# Side-chain changes in a minibinder against ZapA

The starting design is a 77-residue minibinder with three helices, modelled against the cell division protein ZapA from Euryarchaeota. How it sits on the target is uncertain, because the model cannot place it reliably.

Target sequence: MILTEFEKMVYDGLMKCENLEDCKTIVKESINMLNEFKDDENSKPYYLMTLSNLSTMLQMMSHSLSVEQFKEELNKVVEF

Starting binder sequence: SKKTAAEIRRELVALLEANIRLHKRLGSPSLEPTIARFEEALRAAKEFNDETMLKFGAFLEALVERGRRAGLRRPGQ

Structure prediction before any mutation:
């Protein structure tokens, strides 16, 4: 998973979370921000890629037992 | 520090190409629709003129600023 600039900001926020609920909130709010631009034809490539990566983060959280496990799994798949 | 259209295009194309390569390497049939969307996005990014790439750069700045106001942090800050 190679992150966009916006997703790198989200990633940095996630690494500071102390629990999974805060992580879910950050990613859901980030998707809401992204969707403010969903009808912008000039942003479509970035929008589609970013939405896919943020959705994957939510899926990984749903399969994690703890925020520590989530962070560990995320770091296995992220490439900077 | 403002990026040029060429810099924005280069970064976007590189990001899409790397993600396509990674997803194809996994080889899962379930990833074919995702790969197709990335390939469509790559084609569009290569075809945008410089004005469109600069408008896309302004969109990126707006999205980053929106995230900052919501309490997200920029890398290195």
């Amino acid at each position: 998973m190679i992150l966009t600039e916006f997703e790198k900001m989200v990633y940095d926020g996630l690494m500071k979370c102390e629990n999974l609920e805060d992580c879910k909130t950050i990613v859901k709010e980030s998707i809401n921000m992204l969707n403010e631009f969903k009808d912008d034809e000039n942003s479509k490539p970035y929008y589609l890629m970013t939405l896919s990566n943020l959705s994957t983060m939510l899926q990984m959280m749903s399969h994690s037992l703890s925020v520590e496990q989530f962070k560990e799994e995320l770091n296995k798949v992220v490439e900077f | 520090s403002k990026k040029t259209a060429a810099e924005i295009r280069r970064e976007l194309v590189a990001l899409l190409e790397a993600n396509i390569r990674l997803h194809k390497r996994l080889g899962s049939p379930s990833l074919e629709p995702t790969i197709a969307r990335f390939e469509e996005a790559l084609r569009a990014a290569k075809e945008f003129n410089d004005e469109t790439m600069l408008k896309f750069g302004a969109f990126l700045e707006a999205l980053v600023e929106r995230g900052r106001r919501a309490g997200l942090r920029r890398p290195g800050q």

Every structure and binding effect described here is computed, not measured. Each trial is compared with the parent sequence, meaning the best design up to that point. All changes are made in the binder.

## Trial 1: R66A

In this model, R66A appears to leave the binder worse at binding the target. Helix 3 loses a long, positively charged side chain that could pair with an acidic one. Neither version has a reliable placement, so the cause is uncertain. R66 stays.

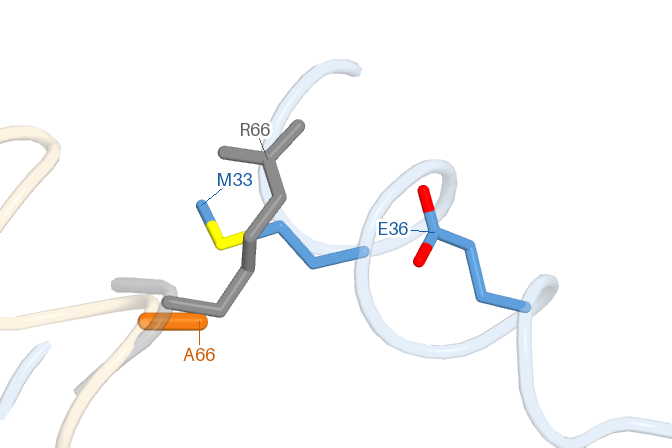
R66A near target M33 and E36, with the old side chain in gray, the new one in orange and target residues in blue. Here and below, any dashes link polar atoms that lie close in one sampled model; the description keeps to bonds found in a majority of the models.

## Trial 2: L15S

With L15S, predicted affinity stays about level with the parent sequence. A hydrophobic side chain on helix 1 becomes small and polar, but the binder's position remains unsettled, leaving no contacts to interpret. The change is not kept.

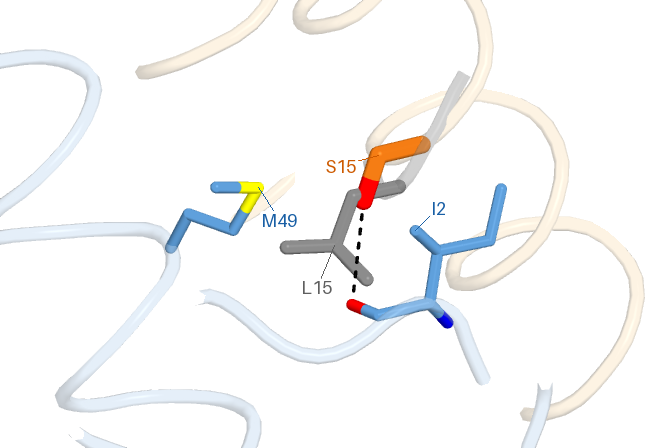
L15S near target I2 and M49, with the old binder overlaid on the new pose.

## Trial 3: N19M

In the N19M variant, the binder's modelled hold on the target is weaker. Methionine lacks the hydrogen-bonding amide of this helix 1 asparagine. That may matter, although neither complex is defined well enough to show it. N19 stays.

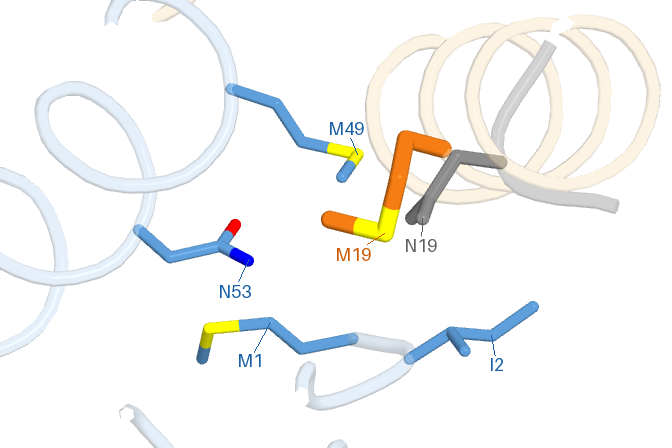
N19M beside target M1, I2, M49 and N53.

## Trial 4: L63A

Carrying L63A, the binder is predicted to bind less readily. Alanine offers much less hydrophobic surface for helix 3 to bury, a plausible cost that cannot be checked without a dependable pose. L63 stays.

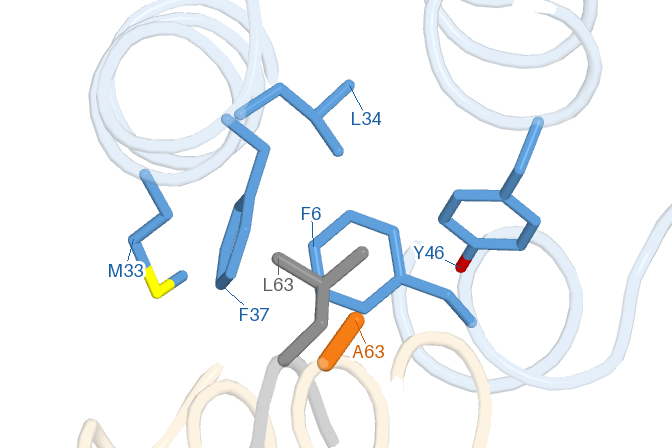
L63A among target F6, M33, L34, F37 and Y46.

## Trial 5: N19S

With N19S, computed binding suffers, and the change is dropped. Placement is again uncertain. Since both a small polar residue and a longer nonpolar one fall short, asparagine's particular reach and hydrogen-bonding geometry may be what counts.

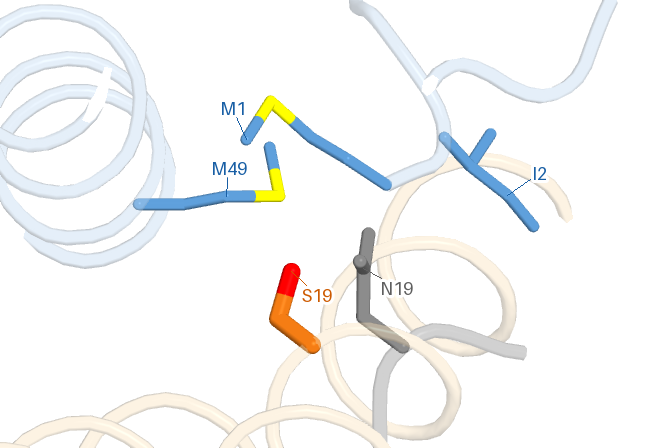
N19S beside target M1, I2 and M49.

## Trial 6: F56A

Introducing F56A into the parent sequence greatly improves its predicted grip. The binder now takes a well-defined position, with A56 on helix 3 resting against target Y46. The likely reading is that phenylalanine crowds this tyrosine, whereas a methyl group lets the helix settle close to it. F56A is carried forward.

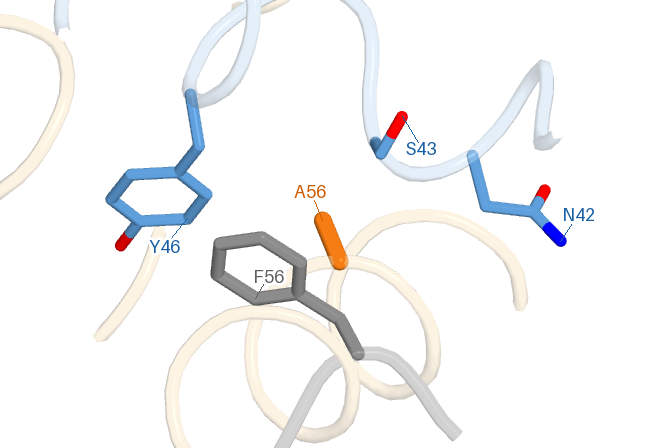
F56A beside target N42, S43 and Y46.

## Trial 7: T34N

In the model, T34N makes the binder far better at binding the target. On helix 2, T34 simply leans on target S52. N34 hydrogen-bonds to S52 through its own backbone, while its side chain bonds to the S52 backbone and to target T56. The longer amide seems well matched to this hydroxyl-rich patch.

Elsewhere, binder L12 meets target M49, binder H23 meets target T56, and the backbone of binder S30 bonds to target Q59, although binder A45 leaves target P45. T34N joins F56A in the parent sequence.

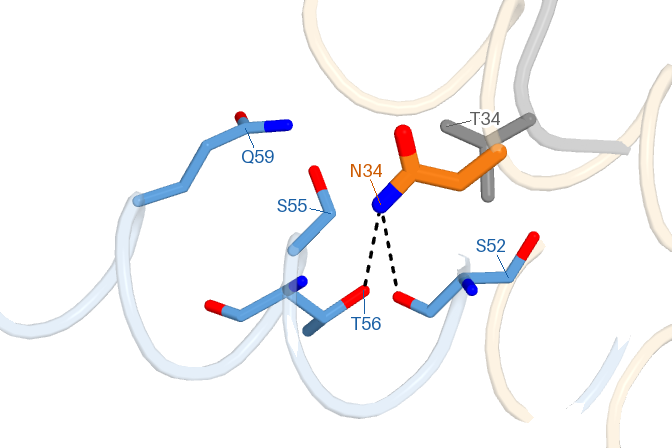
T34N facing target S52, S55, T56 and Q59.

## Trial 8: K55T

Predicted affinity is essentially retained with K55T. Either side chain at this helix 3 position lies against target N42, which suggests that the contact needs neither lysine's length nor its charge. Binder F59 gains contact with target Y47, while binder A18 leaves target I2 and binder N34 loses its bond to the target S52 backbone. The change is not kept.

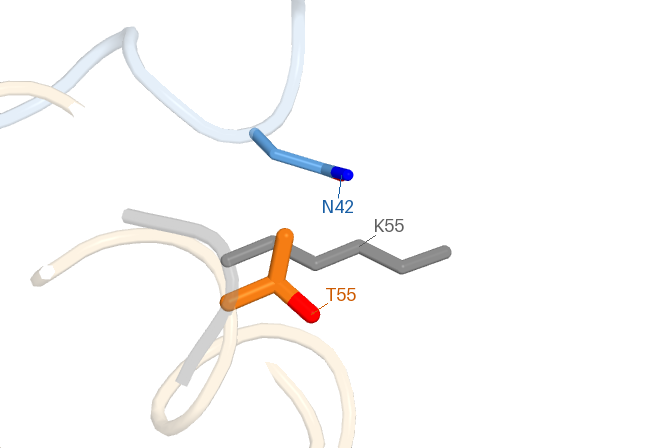
K55T next to target N42.

## Trial 9: N19I and R73W

In the variant with N19I and R73W, the computed hold on the target is far weaker. Binder N19 touches target I2 and hydrogen-bonds to its backbone. Isoleucine's side chain cannot make that bond and lies against target M49 instead. In a binder loop, R73 sits near the like charge of target K16, whereas W73 contacts target M9 and bonds to K16 through its own backbone.

The pose also shifts. Binder H23 switches its hydrogen bond from target T56 to S52, binder L22 leaves target I2 and E79, and binder F38 meets target L48. Losing the amide would fit the earlier results at position 19, but the two changes cannot be separated. Neither is kept.

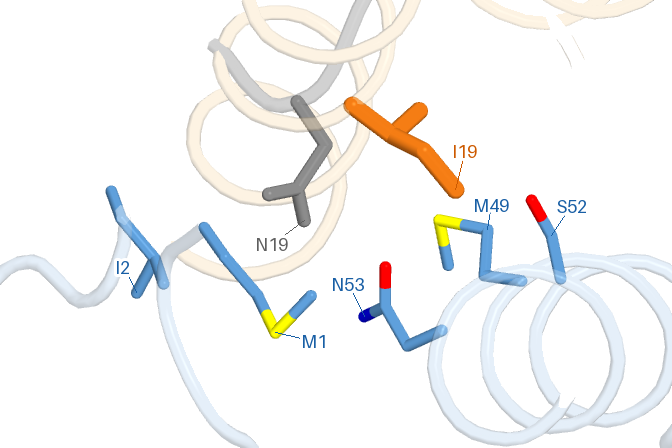
N19I among target M1, I2, M49, S52 and N53.

## Trial 10: L22W

With L22W in place, the binder is expected to bind less readily. Leucine on helix 1 touches target M1, I2 and E79, near the two ends of the target chain, while tryptophan keeps only M1. The large, rigid ring may be hard to accommodate there. The parent sequence stands.

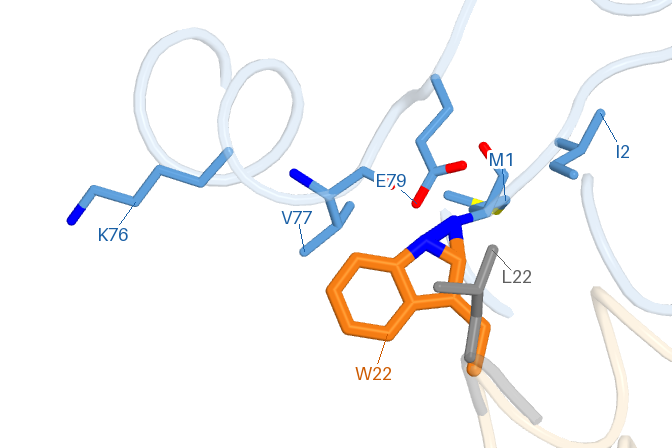
L22W near target M1, I2, K76, V77 and E79.

## Trial 11: R37Q

Modelled binding suffers with R37Q. On helix 2, arginine lies along target L48, L51 and S52 and hydrogen-bonds to S52. Glutamine preserves the bond but loses the packing, and binder A44 also parts from target K44. Arginine's long hydrocarbon stem therefore seems useful for covering the leucines. R37 stays.

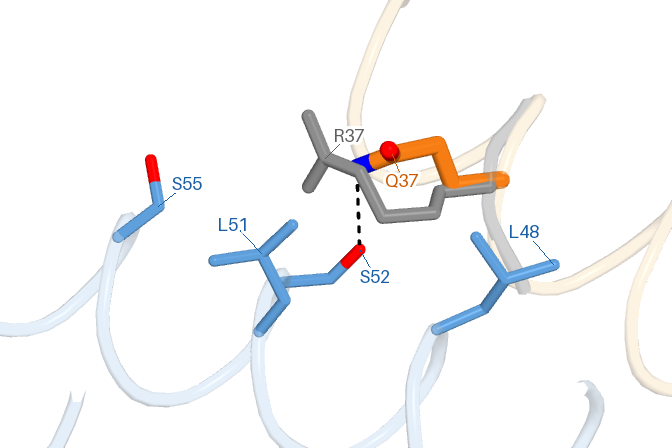
R37Q against target L48, L51, S52 and S55.

## Trial 12: N34V and L72G

Adding N34V and L72G to the parent sequence greatly loosens its predicted grip. V34 touches target S52 and keeps the bond made by its own backbone, but cannot replace the side-chain bonds to the S52 backbone and target T56. In the binder loop, L72 nestles against target F6, M9 and M33, whereas glycine makes no lasting contact.

Binder A18, S30 and F38 also lose contacts with target I2, Q59 and N53, respectively, though binder H23 gains target M1. Either the polar or the hydrophobic loss could be responsible, and both changes are dropped.

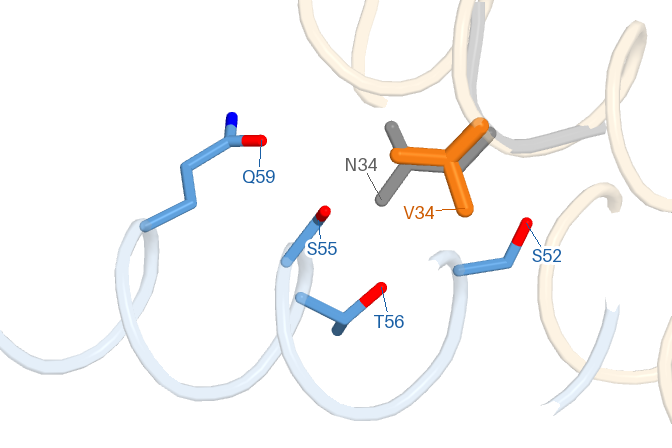
N34V facing target S52, S55, T56 and Q59.

## Trial 13: A41S and L72F

In this model, A41S with L72F leaves the binder far worse at binding. A41 on helix 2 fits against target P45 and L48. Serine stays on P45 and bonds to its backbone, but loses L48. F72 keeps target M33 while trading F6 and M9 for V10 and I26.

Binder R37 loses its hydrogen bond to target S52 as binder N34 gains packing there, and binder L22 leaves target I2 and E79. A hydroxyl in a snug nonpolar spot, a bulkier loop residue, or both may disturb the fit. Neither change is kept.

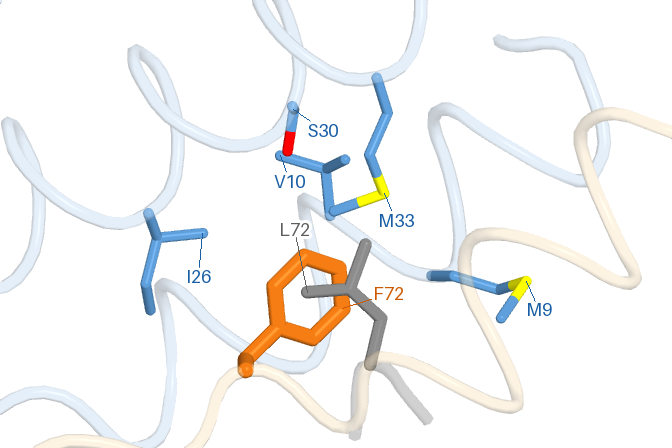
L72F near target M9, V10, I26 and M33, with the old binder overlaid on the new pose.

## Trial 14: S30Q

Computed affinity is about the same after S30Q. On helix 2, serine hydrogen-bonds to target Q59 through both backbone and side chain, while glutamine bonds to target H63 instead. Binder N34 exchanges its bond to the target S52 backbone for packing against that residue. The trades appear to balance, and S30 stays.

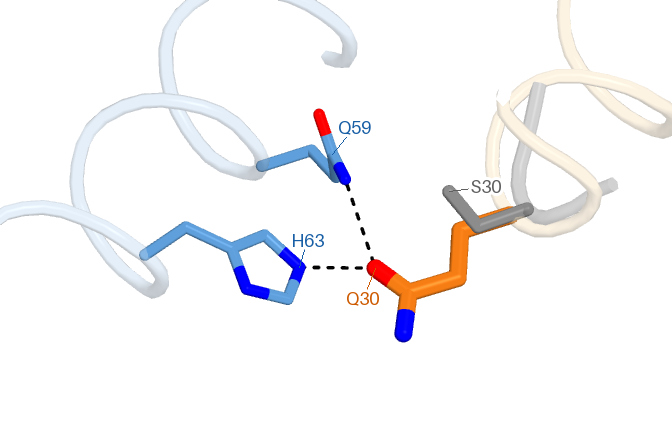
S30Q near target Q59 and H63.

## Trial 15: H23W

In the H23W variant, the predicted hold is far weaker. Histidine on helix 1 both touches target T56 and hydrogen-bonds to it, but tryptophan only touches it. Binder L12 also leaves target M49, and binder L22 leaves target I2 and E79. Losses spread along the helix suggest that the larger ring pushes it out of position. H23 stays.

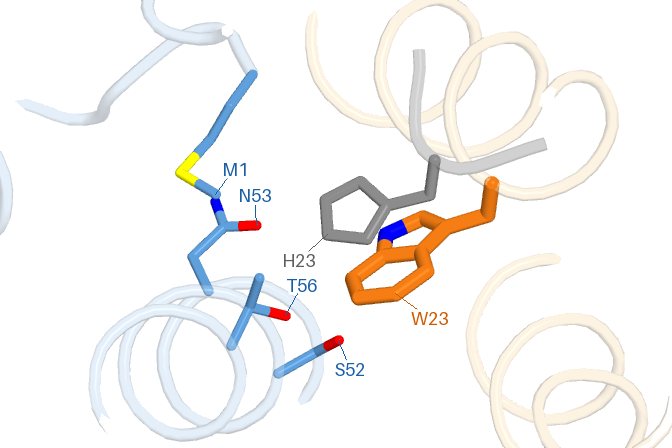
H23W beside target M1, S52, N53 and T56.

## Trial 16: L22A and T52Q

Given L22A and T52Q, the binder is predicted to bind more readily. A22 only grazes target M1, I2 and E79, where leucine rests firmly. On helix 3, Q52 likewise has little of threonine's contact with target N42. Binder H23 gains contact with target M1, perhaps because alanine makes room.

These contacts do not fully explain the gain, and neither change is tested alone. Both are carried forward.

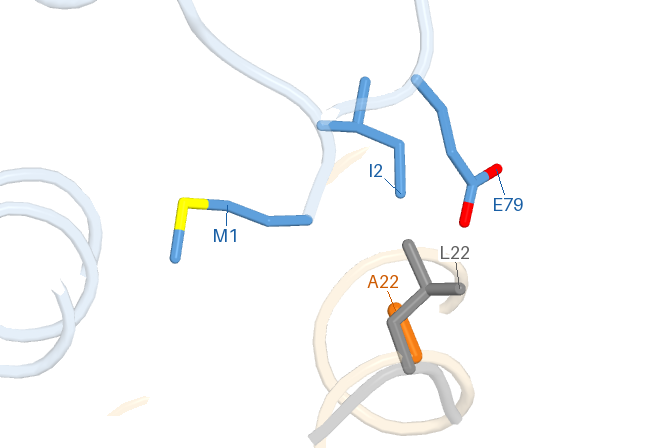
L22A near target M1, I2 and E79.

## Trial 17: K55L and R74Y

With K55L and R74Y, modelled binding is essentially unaffected. L55 lies against target N42, as lysine and threonine do. In the binder loop, R74 has no persistent partner and Y74 merely brushes target K16, so the interface changes little. Neither change is kept.

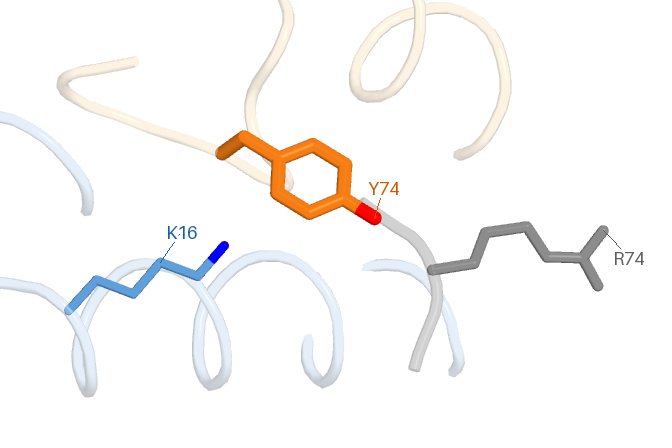
R74Y near target K16, with the old binder overlaid on the new pose.

## Trial 18: A44L

Placing A44L in the parent sequence leaves its predicted grip about the same. Alanine on helix 2 touches target K44 and P45. Leucine keeps only K44, and binder E40 stops packing against that lysine. The extra bulk seems tolerated without being useful, so A44 stays.

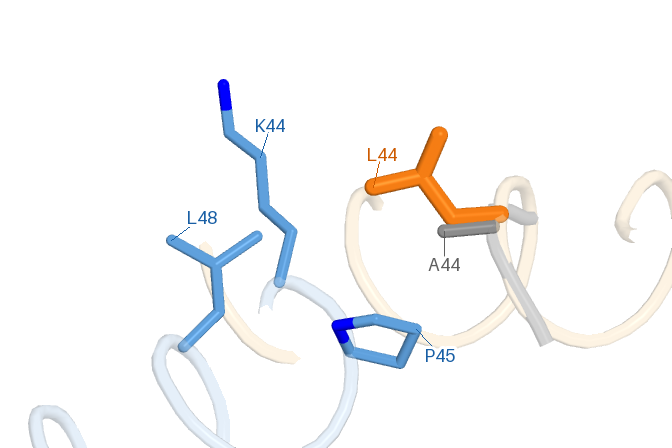
A44L beside target K44, P45 and L48.

## The best design overall

The best design is the one from trial 16, which carries L22A, T34N, T52Q and F56A. It has a confidently modelled interface and is predicted to bind far better than the start.

Final binder sequence: SKKTAAEIRRELVALLEANIRAHKRLGSPSLEPNIARFEEALRAAKEFNDEQMLKAGAFLEALVERGRRAGLRRPGQ

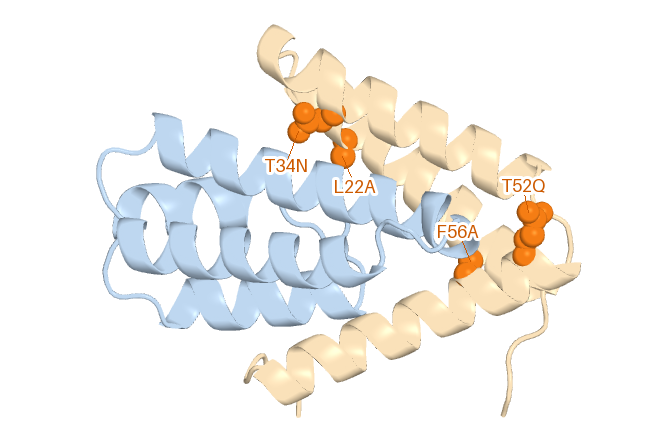
The whole final complex, with the target in pale blue, the binder in pale orange and side chains that differ from the start as orange spheres.

## What this target wants from a binder

The predictions most clearly favor a small side chain at binder position 56, against target Y46, and asparagine at position 34, which bonds to target S52, T56 and Q59 in the final model. They also favor keeping the polar side chains of binder N19, at the target I2 backbone, and binder H23, at target T56.

Around these, the favored design covers the target's nonpolar surface. Binder L12, L15, L16 and F38 gather on target M49, and binder F59 and L60 meet target Y46. Binder L63 lies against target F6, L34 and F37, and binder L72 against target F6, M9 and V10. Arginine suits sites that mix nonpolar and polar partners: binder R37 covers target L48 and L51 while bonding to S52, and binder R66 rests on target M33 while forming a salt bridge with E36.

The predictions disfavor the bulky aromatics tried at binder positions 22, 23 and 56, the replacement of N19, and the shortening of R37, L63 or R66. Keeping A41 and L72 looks prudent, though that evidence comes only from paired changes, as does the support for A22 and Q52. Binder positions 30, 44, 55 and 74 accept the alternatives tried with little predicted effect.